Q: The target is a PadR family transcriptional regulator from Alphaproteobacteria, possibly one domain of it: MTRTRVPSPQTKKILSALLDEGDRGDYGYELIRRLGIKSGTLYPILMRLADQGFMEAEWRDPSPPGRPPRQVYRLTARGVELARQNPPELGRNVRASTGPATA

The starting binder is a nanobody, numbered sequentially along its chain: QVQLQESGGGLVQPGGSLRLSCAASGRTFSDDIRSWFRQAPGKEREFVATALGSGGLTFYADSVQGRFTVSRDNAKNTVYLQMNSLKPEDTAVYYCAIEVATGIGEYEAYWGQGTQVTVSS

Modelled complex:
């Protein structure tokens, strides 16, 4: 039985950011900075997306020698489809509905 | 039933090297994610490195890029973490994790018990 699962809000943000960059892709540090997502959250999401064929990575050489190599991440065709089906939720003006708020 | 056993931790001076191993036993799948995480006292567990089962892709946290190398030997059902140029801030318990896809976007995770790495200056 094929199971369907809605990506997490953070996954939707990452998918949307990568969709916007298209074939250029984006760096991990740019995703962290732009989206406000910690590296400990970002990288497991990227790993799962890559594992399931939604994303791919390419090593880009650093301009100055001696710096660590950096990976650029971009969506595959399957990842583009997933991103379009799962647009991010709006963060601005969103208020969490909680039971304690009635107090 | 998957069991993970980390080894190779210990005490090392700054600038030194250690090689961690994580042997898995039981049945594992060819398309799993093998990762290293670490947790220092009073801190949240953080991502260190990952080796995907297919494609040979590896991923690293910014703090360890260029110093750590993850590799896997599927015949031995083992993932390794070569740690070079160790710094005191690398001091932590290092955990091995295996993630196996159970659906689209859904994973089941298995964790080892951890191995202590101490970089003492």
């Amino acid at each position: 039985m094929t199971r369907t699962r809605v990506p997490s809000p953070q996954t939707k943000k990452i998918l949307s950011a990568l969709l916007d960059e298209g074939d250029r892709g984006d760096y991990g540090y740019e995703l962290i900075r732009r989206l406000g997502i910690k590296s400990g959250t970002l990288y497991p999401i990227l790993m799962r997306l890559a594992d399931q064929g939604f994303m791919e990575a390419e090593w880009r050489d650093p301009s100055p020698p001696g710096r660590p190599p950096r990976q650029v991440y971009r969506l595959t065709a399957r990842g583009v489809e997933l991103a379009r089906q799962n647009p991010p939720e709006l963060g601005r003006n969103v208020r969490a509905s909680t039971g304690p708020a009635t107090a | 039933q998957v069991q993970l056993q980390e080894s190779g931790g210990g005490l090392v001076q700054p600038g030194g090297s250690l090689r961690l191993s994580c042997a898995a036993s039981g049945r594992t799948f060819s398309d799993d994610i093998r990762s290293w995480f670490r947790q220092a006292p009073g801190k949240e567990r953080e991502f260190v490195a990952t080796a995907l089962g297919s494609g040979g892709l590896t991923f690293y946290a910014d703090s360890v890029q260029g110093r750590f190398t993850v590799s896997r030997d599927n015949a031995k059902n083992t993932v390794y973490l070569q740690m070079n140029s160790l710094k005191p801030e690398d001091t932590a318990v290092y955990y091995c994790a295996i993630e196996v896809a159970t659906g689209i976007g859904e994973y089941e995770a298995y964790w080892g018990q951890g191995t202590q790495v101490t970089v003492s200056s």

How does it sit?

A: Every structure and binding outcome here is a computed prediction, not a measurement. The binder lies along the target helix carrying M47, R48, D51 and Q52, with CDR1 and CDR2 around M47 and D51, and CDR3 against R48, Q52 and nearby loops. Framework residues touch the target's K38, Y43 and W59. This design is the current lead.

Q: Does L52F+F59E+G103L hurt or help? In CDR2, L52 rests on target A50 and D51, and F59 on M47, M55, A57, Q71 and Y73. The backbone of CDR3's G103 hydrogen-bonds to target Q52.

A: It hurts predicted binding badly. No reliable binding arrangement emerges. Putting a charge on a largely hydrophobic patch may be costly, but the mutations aren't separated.

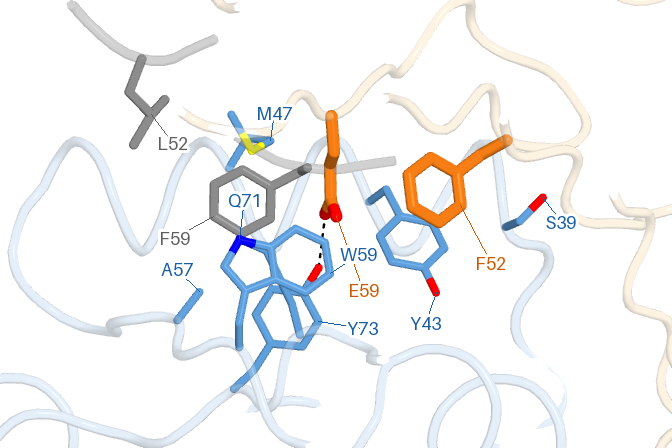
F59E and L52F near target Y43, M47 and Y73, with old side chains gray, new ones orange and target residues blue. The close-ups each come from a single predicted structure, whose polar contacts are dashed; the description keeps to bonds found in a majority of the models.

Q: Is T50S better, worse or the same? T50, in CDR2, touches target M47.

A: About the same in the prediction, so the lead stays. Serine still touches M47, suggesting that threonine's methyl group adds little.

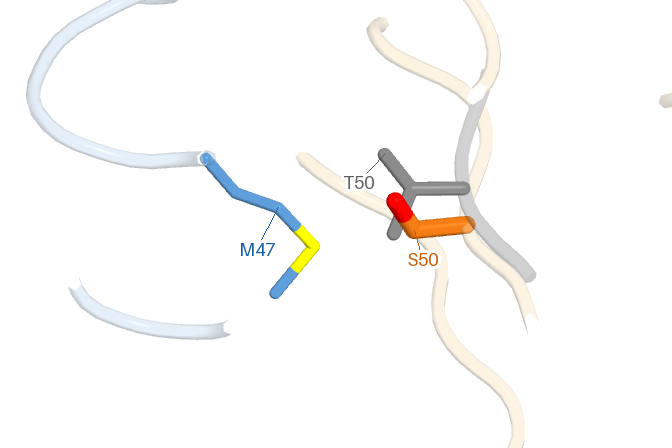
T50S beside target M47.

Q: Does binding survive F59W+G103A+I104Y intact? F59 covers the target's M47–Y73 patch, G103 bonds to Q52, and CDR3's I104 leans on F54.

A: No, it is predicted to weaken. The placement is uncertain, so contacts can't explain why, though every replacement adds bulk.

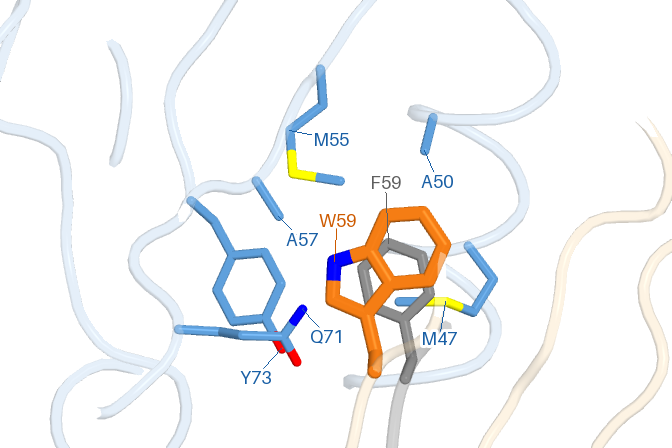
F59W among target M47, M55, A57 and Y73.

Q: Should I expect G105L to boost binding? This CDR3 glycine offers only a backbone hydrogen bond to target Q52.

A: Yes, a large boost is predicted, and this becomes the current lead. Leucine keeps that bond and nestles against target R48, L49 and F54, probably filling hydrophobic space that glycine leaves empty. Binder Y107 also gains a hydrogen bond to Q52.

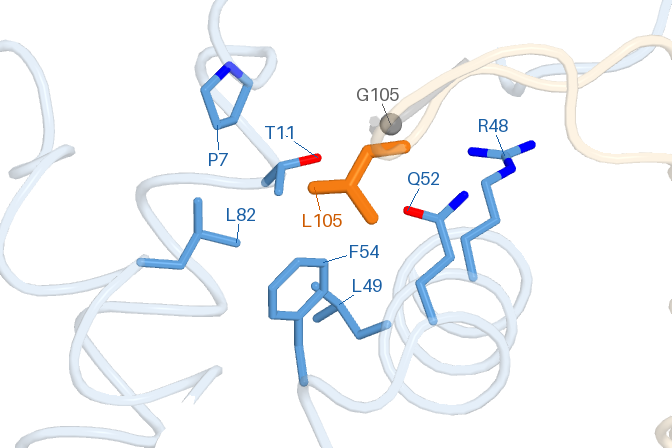
G105L among target R48, L49, Q52 and F54.

Q: What is the expected outcome of L52I+E106D+Y107E? L52 touches target A50 and D51. In CDR3, E106 forms a salt bridge with target R5, while Y107 lies against R48 and hydrogen-bonds to D51 and Q52.

A: Likely much impaired relative to the lead. I52 loses A50, and D106 keeps the bridge. E107 pairs with R48 but gives up D51 and Q52. A charge pair may be a poor substitute for the ring, especially near acidic D51.

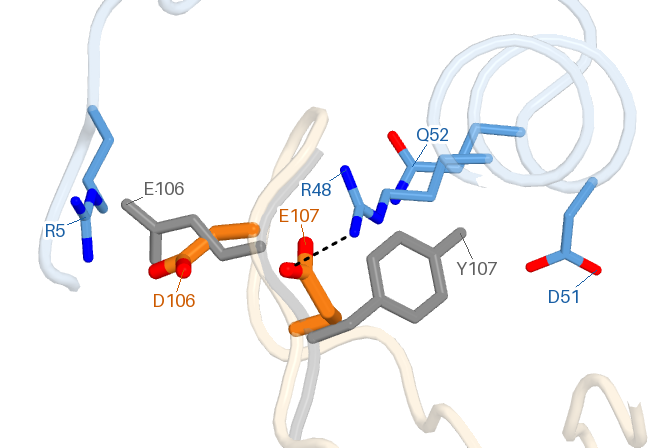
Y107E and E106D with target R5, R48, D51 and Q52.

Q: Does L52Y+E99D+L105V hurt or help? L52 sits on target A50 and D51, CDR3's E99 bridges to R48 and touches P100, and L105 contacts R48, L49 and F54.

A: It hurts greatly, by prediction. Y52 keeps its partners and D99 keeps the bridge, though not P100. V105 touches target P7 and F54 but misses R48 and L49, so its shorter reach is one plausible cause.

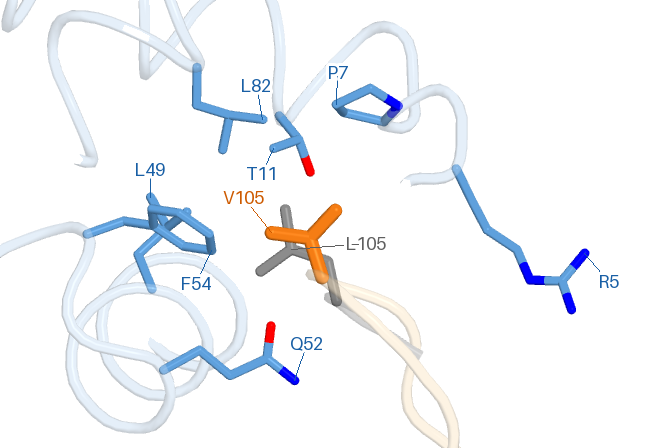
L105V near target P7, L49 and F54.

Q: Is L52Y+L105Y+Y107L better, worse or the same? These positions hold target A50 and D51, the L49–F54 pocket, and R48, D51 and Q52, respectively.

A: Predicted to be far worse, with no dependable pose. Leucine can't make Y107's side-chain hydrogen bonds, and the new tyrosines may crowd their sites, but the cause is unresolved.

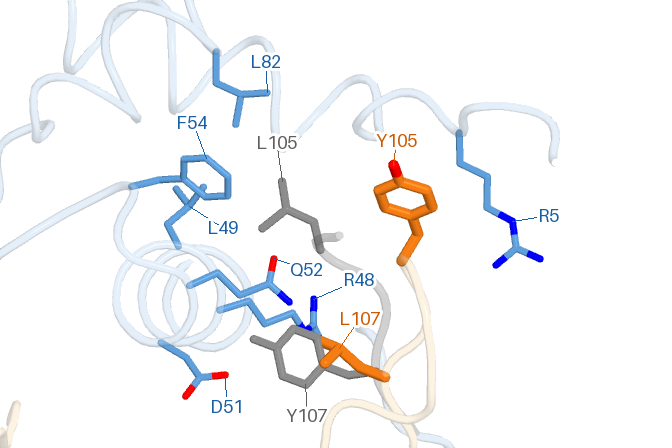
L105Y and Y107L laid onto the lead's pose, near target R48, D51, Q52 and F54.

Q: Does binding survive I33V+I104V+A109Y intact? CDR1's I33 touches target M47, R48 and D51, I104 touches F54, and CDR3's A109 grazes P100.

A: No, the modelled binding weakens. V104 retains F54, and Y109 adds a hydrogen bond to target R48. However, V33 no longer reaches R48, and the framework loses packing on target K38 and S39. Those losses may outweigh the new bond.

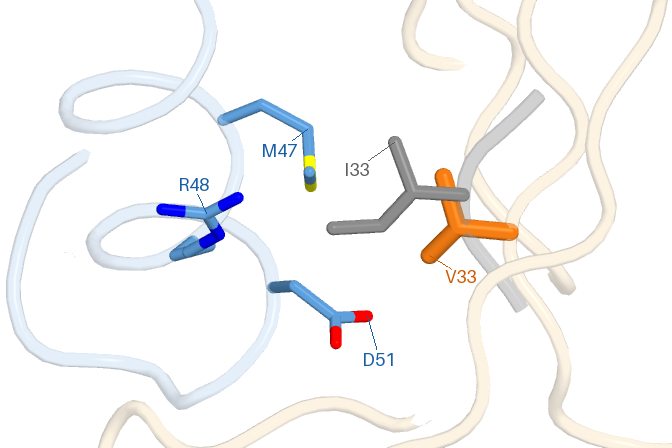
I33V beside target M47, R48 and D51.

Q: Should I expect a boost from I33P+I104L+L105Y? I33 spans target M47, R48 and D51, I104 meets F54, and L105 occupies the pocket beside L49.

A: No, expect a decline. L104 keeps F54, but P33 loses R48. Y105 moves to target R5, P7 and L82 and drops the backbone bond to Q52, suggesting that the ring doesn't fit where leucine does.

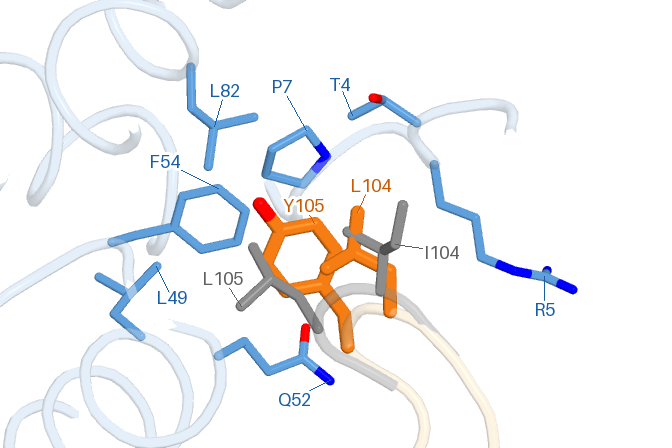
L105Y and I104L near target R5, P7, F54 and L82.

Q: What is the expected outcome of Y107W alone? The tyrosine lies against target R48, D51 and Q52, hydrogen-bonding to the last two.

A: Likely impaired. Tryptophan still touches R48 and Q52 and bonds to D51, but the Q52 hydrogen bond goes. Binder I104 also leaves target F54, and binder F47 leaves S39. In this setting, the larger ring seems to unsettle other contacts.

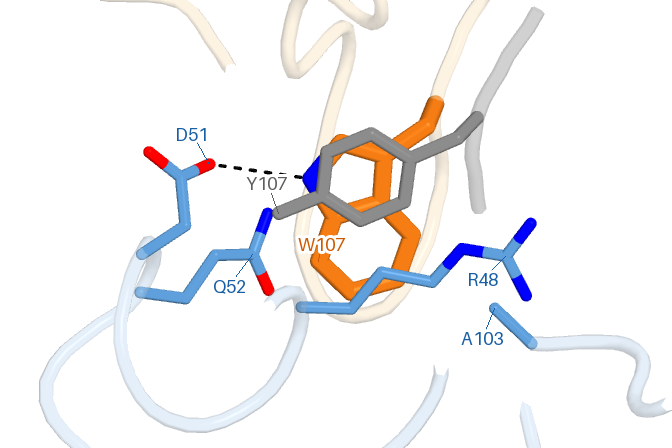
Y107W against target R48, D51 and Q52.

Q: Does L52Y+F59Y+L105F hurt or help? L52 contacts target A50 and D51, F59 now contacts M47, A50, A57 and Y73, and L105 contacts R48, L49 and F54.

A: It is predicted to hurt severely, and no trustworthy pose forms. Crowding is possible. Every design with an aromatic at binder position 52 or 105 has fallen behind, though always with other mutations present.

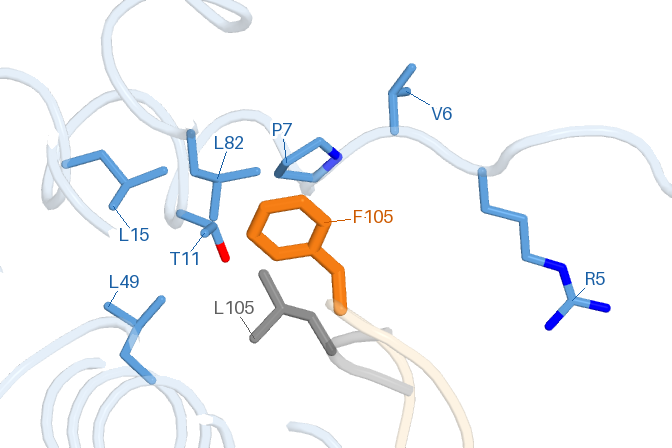
L105F laid onto the lead's pose, near target P7, L49 and L82.

Q: Is L52S+L105A+Y107W better, worse or the same? L52 lies on target A50 and D51, L105 fills the pocket by F54, and Y107 bonds to D51 and Q52.

A: Worse, as modelled. The binder shifts, S52 only brushes target M47 and D51, and W107 packs on R48 and Q52 without hydrogen bonds. A105 keeps its backbone bond but packs only on target P7, probably leaving the pocket underfilled.

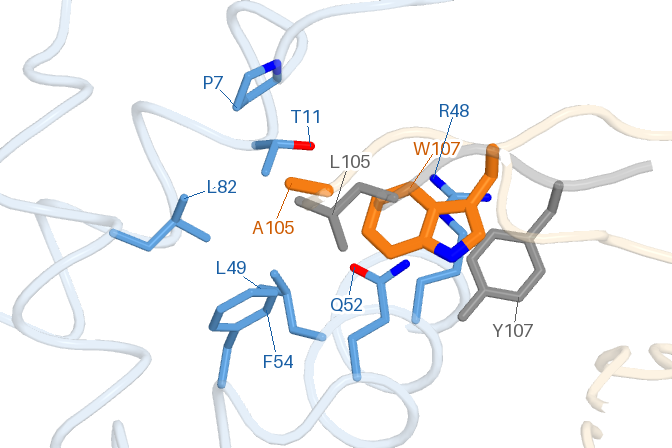
L105A and Y107W near target P7, R48, Q52 and F54.

Q: Does binding survive L52S+F59L+Y107W intact? L52 touches target A50 and D51, F59 touches M47, A50, A57 and Y73, and Y107 touches R48, D51 and Q52.

A: Yes, and it is predicted to improve, making this the current lead. The binder shifts. S52 and L57 meet target M47, L59 settles on Y43, L46, M47 and Y73, and W107 bonds to D51. Framework F47 trades target S39 for G40 and P44.

Smaller CDR2 side chains may let the binder reseat along the helix. Y107W loses ground alone, so context matters. Unlike the preceding design, this one both keeps L105 and adds F59L, and either could account for the difference.

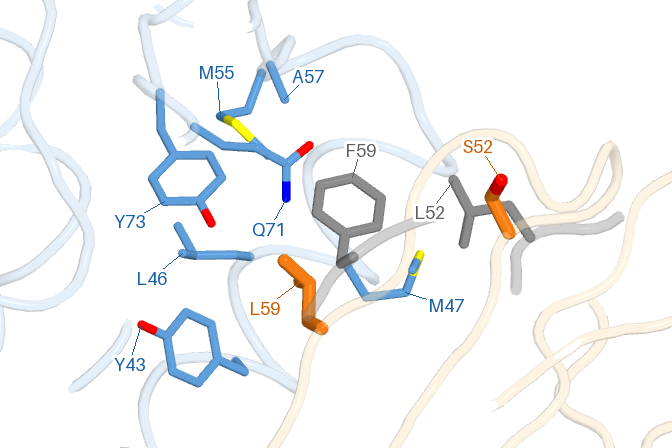
F59L and L52S near target Y43, L46, M47 and Y73.

Q: Should I expect D31N+G103Y+E106Q to boost binding? CDR1's D31 grazes target D51, G103 bonds to Q52 through its backbone, and E106 now only brushes R5 and Q52.

A: Yes, a boost is likely, and this becomes the current lead. N31 and Q106 remain marginal contacts, Y103 keeps the backbone bond, and binder I104 regains target F54. Removing a negative charge near D51 may help, but the contacts don't clearly explain the gain.

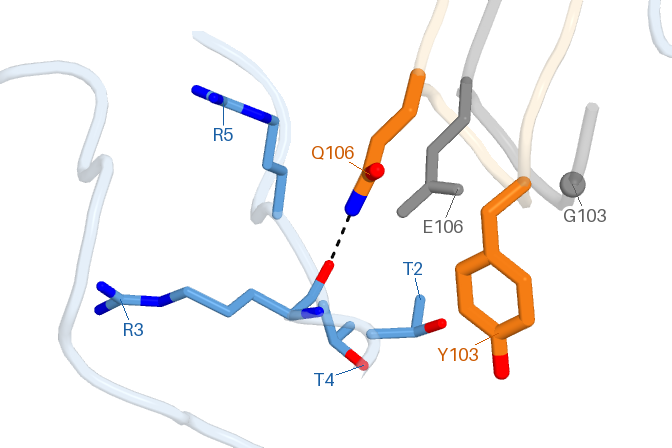
E106Q and G103Y near target T2, R3, T4 and R5.

Q: What is the expected outcome of L57F+Y103Q+I104L? CDR2's L57 rests on target M47, Y103 bonds to Q52, and I104 rests on F54.

A: Likely impaired, so the lead stays. F57 spreads across target M47, A50, M55 and A57, while Q103 and L104 preserve the old contacts. This broader contact leaves the decline unexplained.

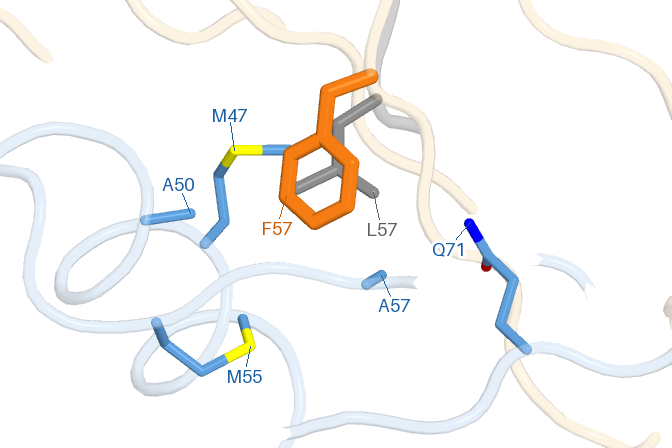
L57F against target M47, A50, M55 and A57.

Q: Does I33T hurt or help? The isoleucine lies across target M47, R48 and D51.

A: It hurts predicted binding sharply. Threonine keeps M47 and D51 but loses R48, as valine and proline do. Binder L59 also leaves target Y43, and framework gains elsewhere don't compensate. Isoleucine's length and nonpolar surface probably help seat the helix.

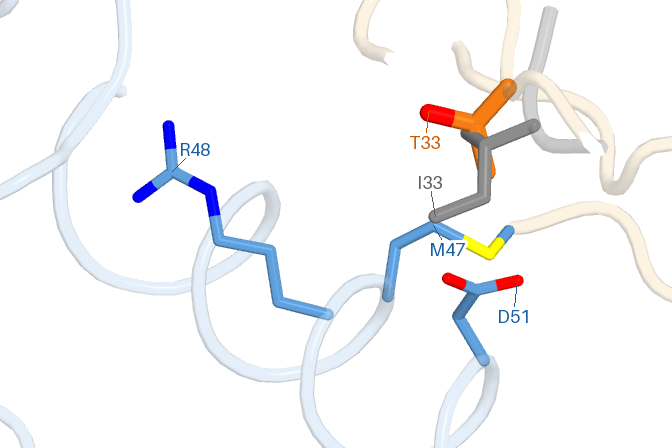
I33T beside target M47, R48 and D51.

Q: Which design is best overall?

A: The one carrying D31N+L52S+F59L+G103Y+G105L+E106Q+Y107W, which has a confidently modelled interface and is predicted to bind far better than the start: QVQLQESGGGLVQPGGSLRLSCAASGRTFSNDIRSWFRQAPGKEREFVATASGSGGLTLYADSVQGRFTVSRDNAKNTVYLQMNSLKPEDTAVYYCAIEVATYILQWEAYWGQGTQVTVSS

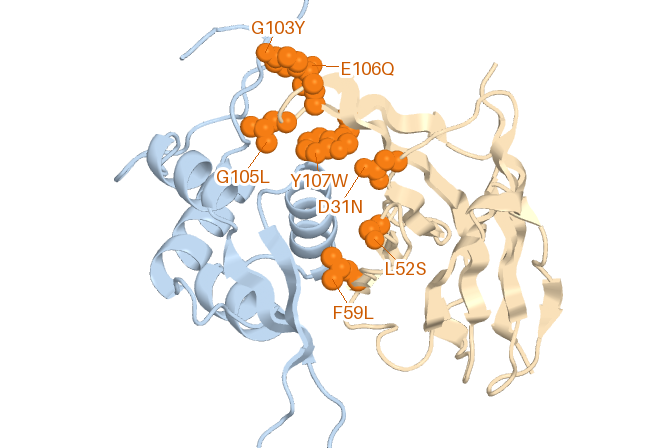
The final complex, with the target pale blue, the binder pale orange and side chains that differ from the start as orange spheres.

Q: What does this target want from a binder?

A: The predictions favor hydrophobic side chains of the right size around the target's M47–Q52 helix. The clearest cases are binder I33, across M47, R48 and D51, and binder L105, which ends up against P7, F54 and L82. They also favor S52, L59 and W107 as a combination, with the first two at target M47 and the ring on R48 and Q52.

The best design also keeps binder F47 on target Y43 and P44, I104 on F54, E99's salt bridge to R48, and backbone bonds from positions 103 and 105 to Q52 and from T58 to Q71. Position 50 tolerates serine, and neutral residues at 31 and 106 accompany a predicted gain.

The predictions argue against a shorter or polar residue at 33. Less directly, since those mutations come in groups, they disfavor smaller or aromatic residues at 105, aromatics at 52, added bulk or charge at 59, and losing the ring at 107. Extra contacts alone don't ensure better predicted binding.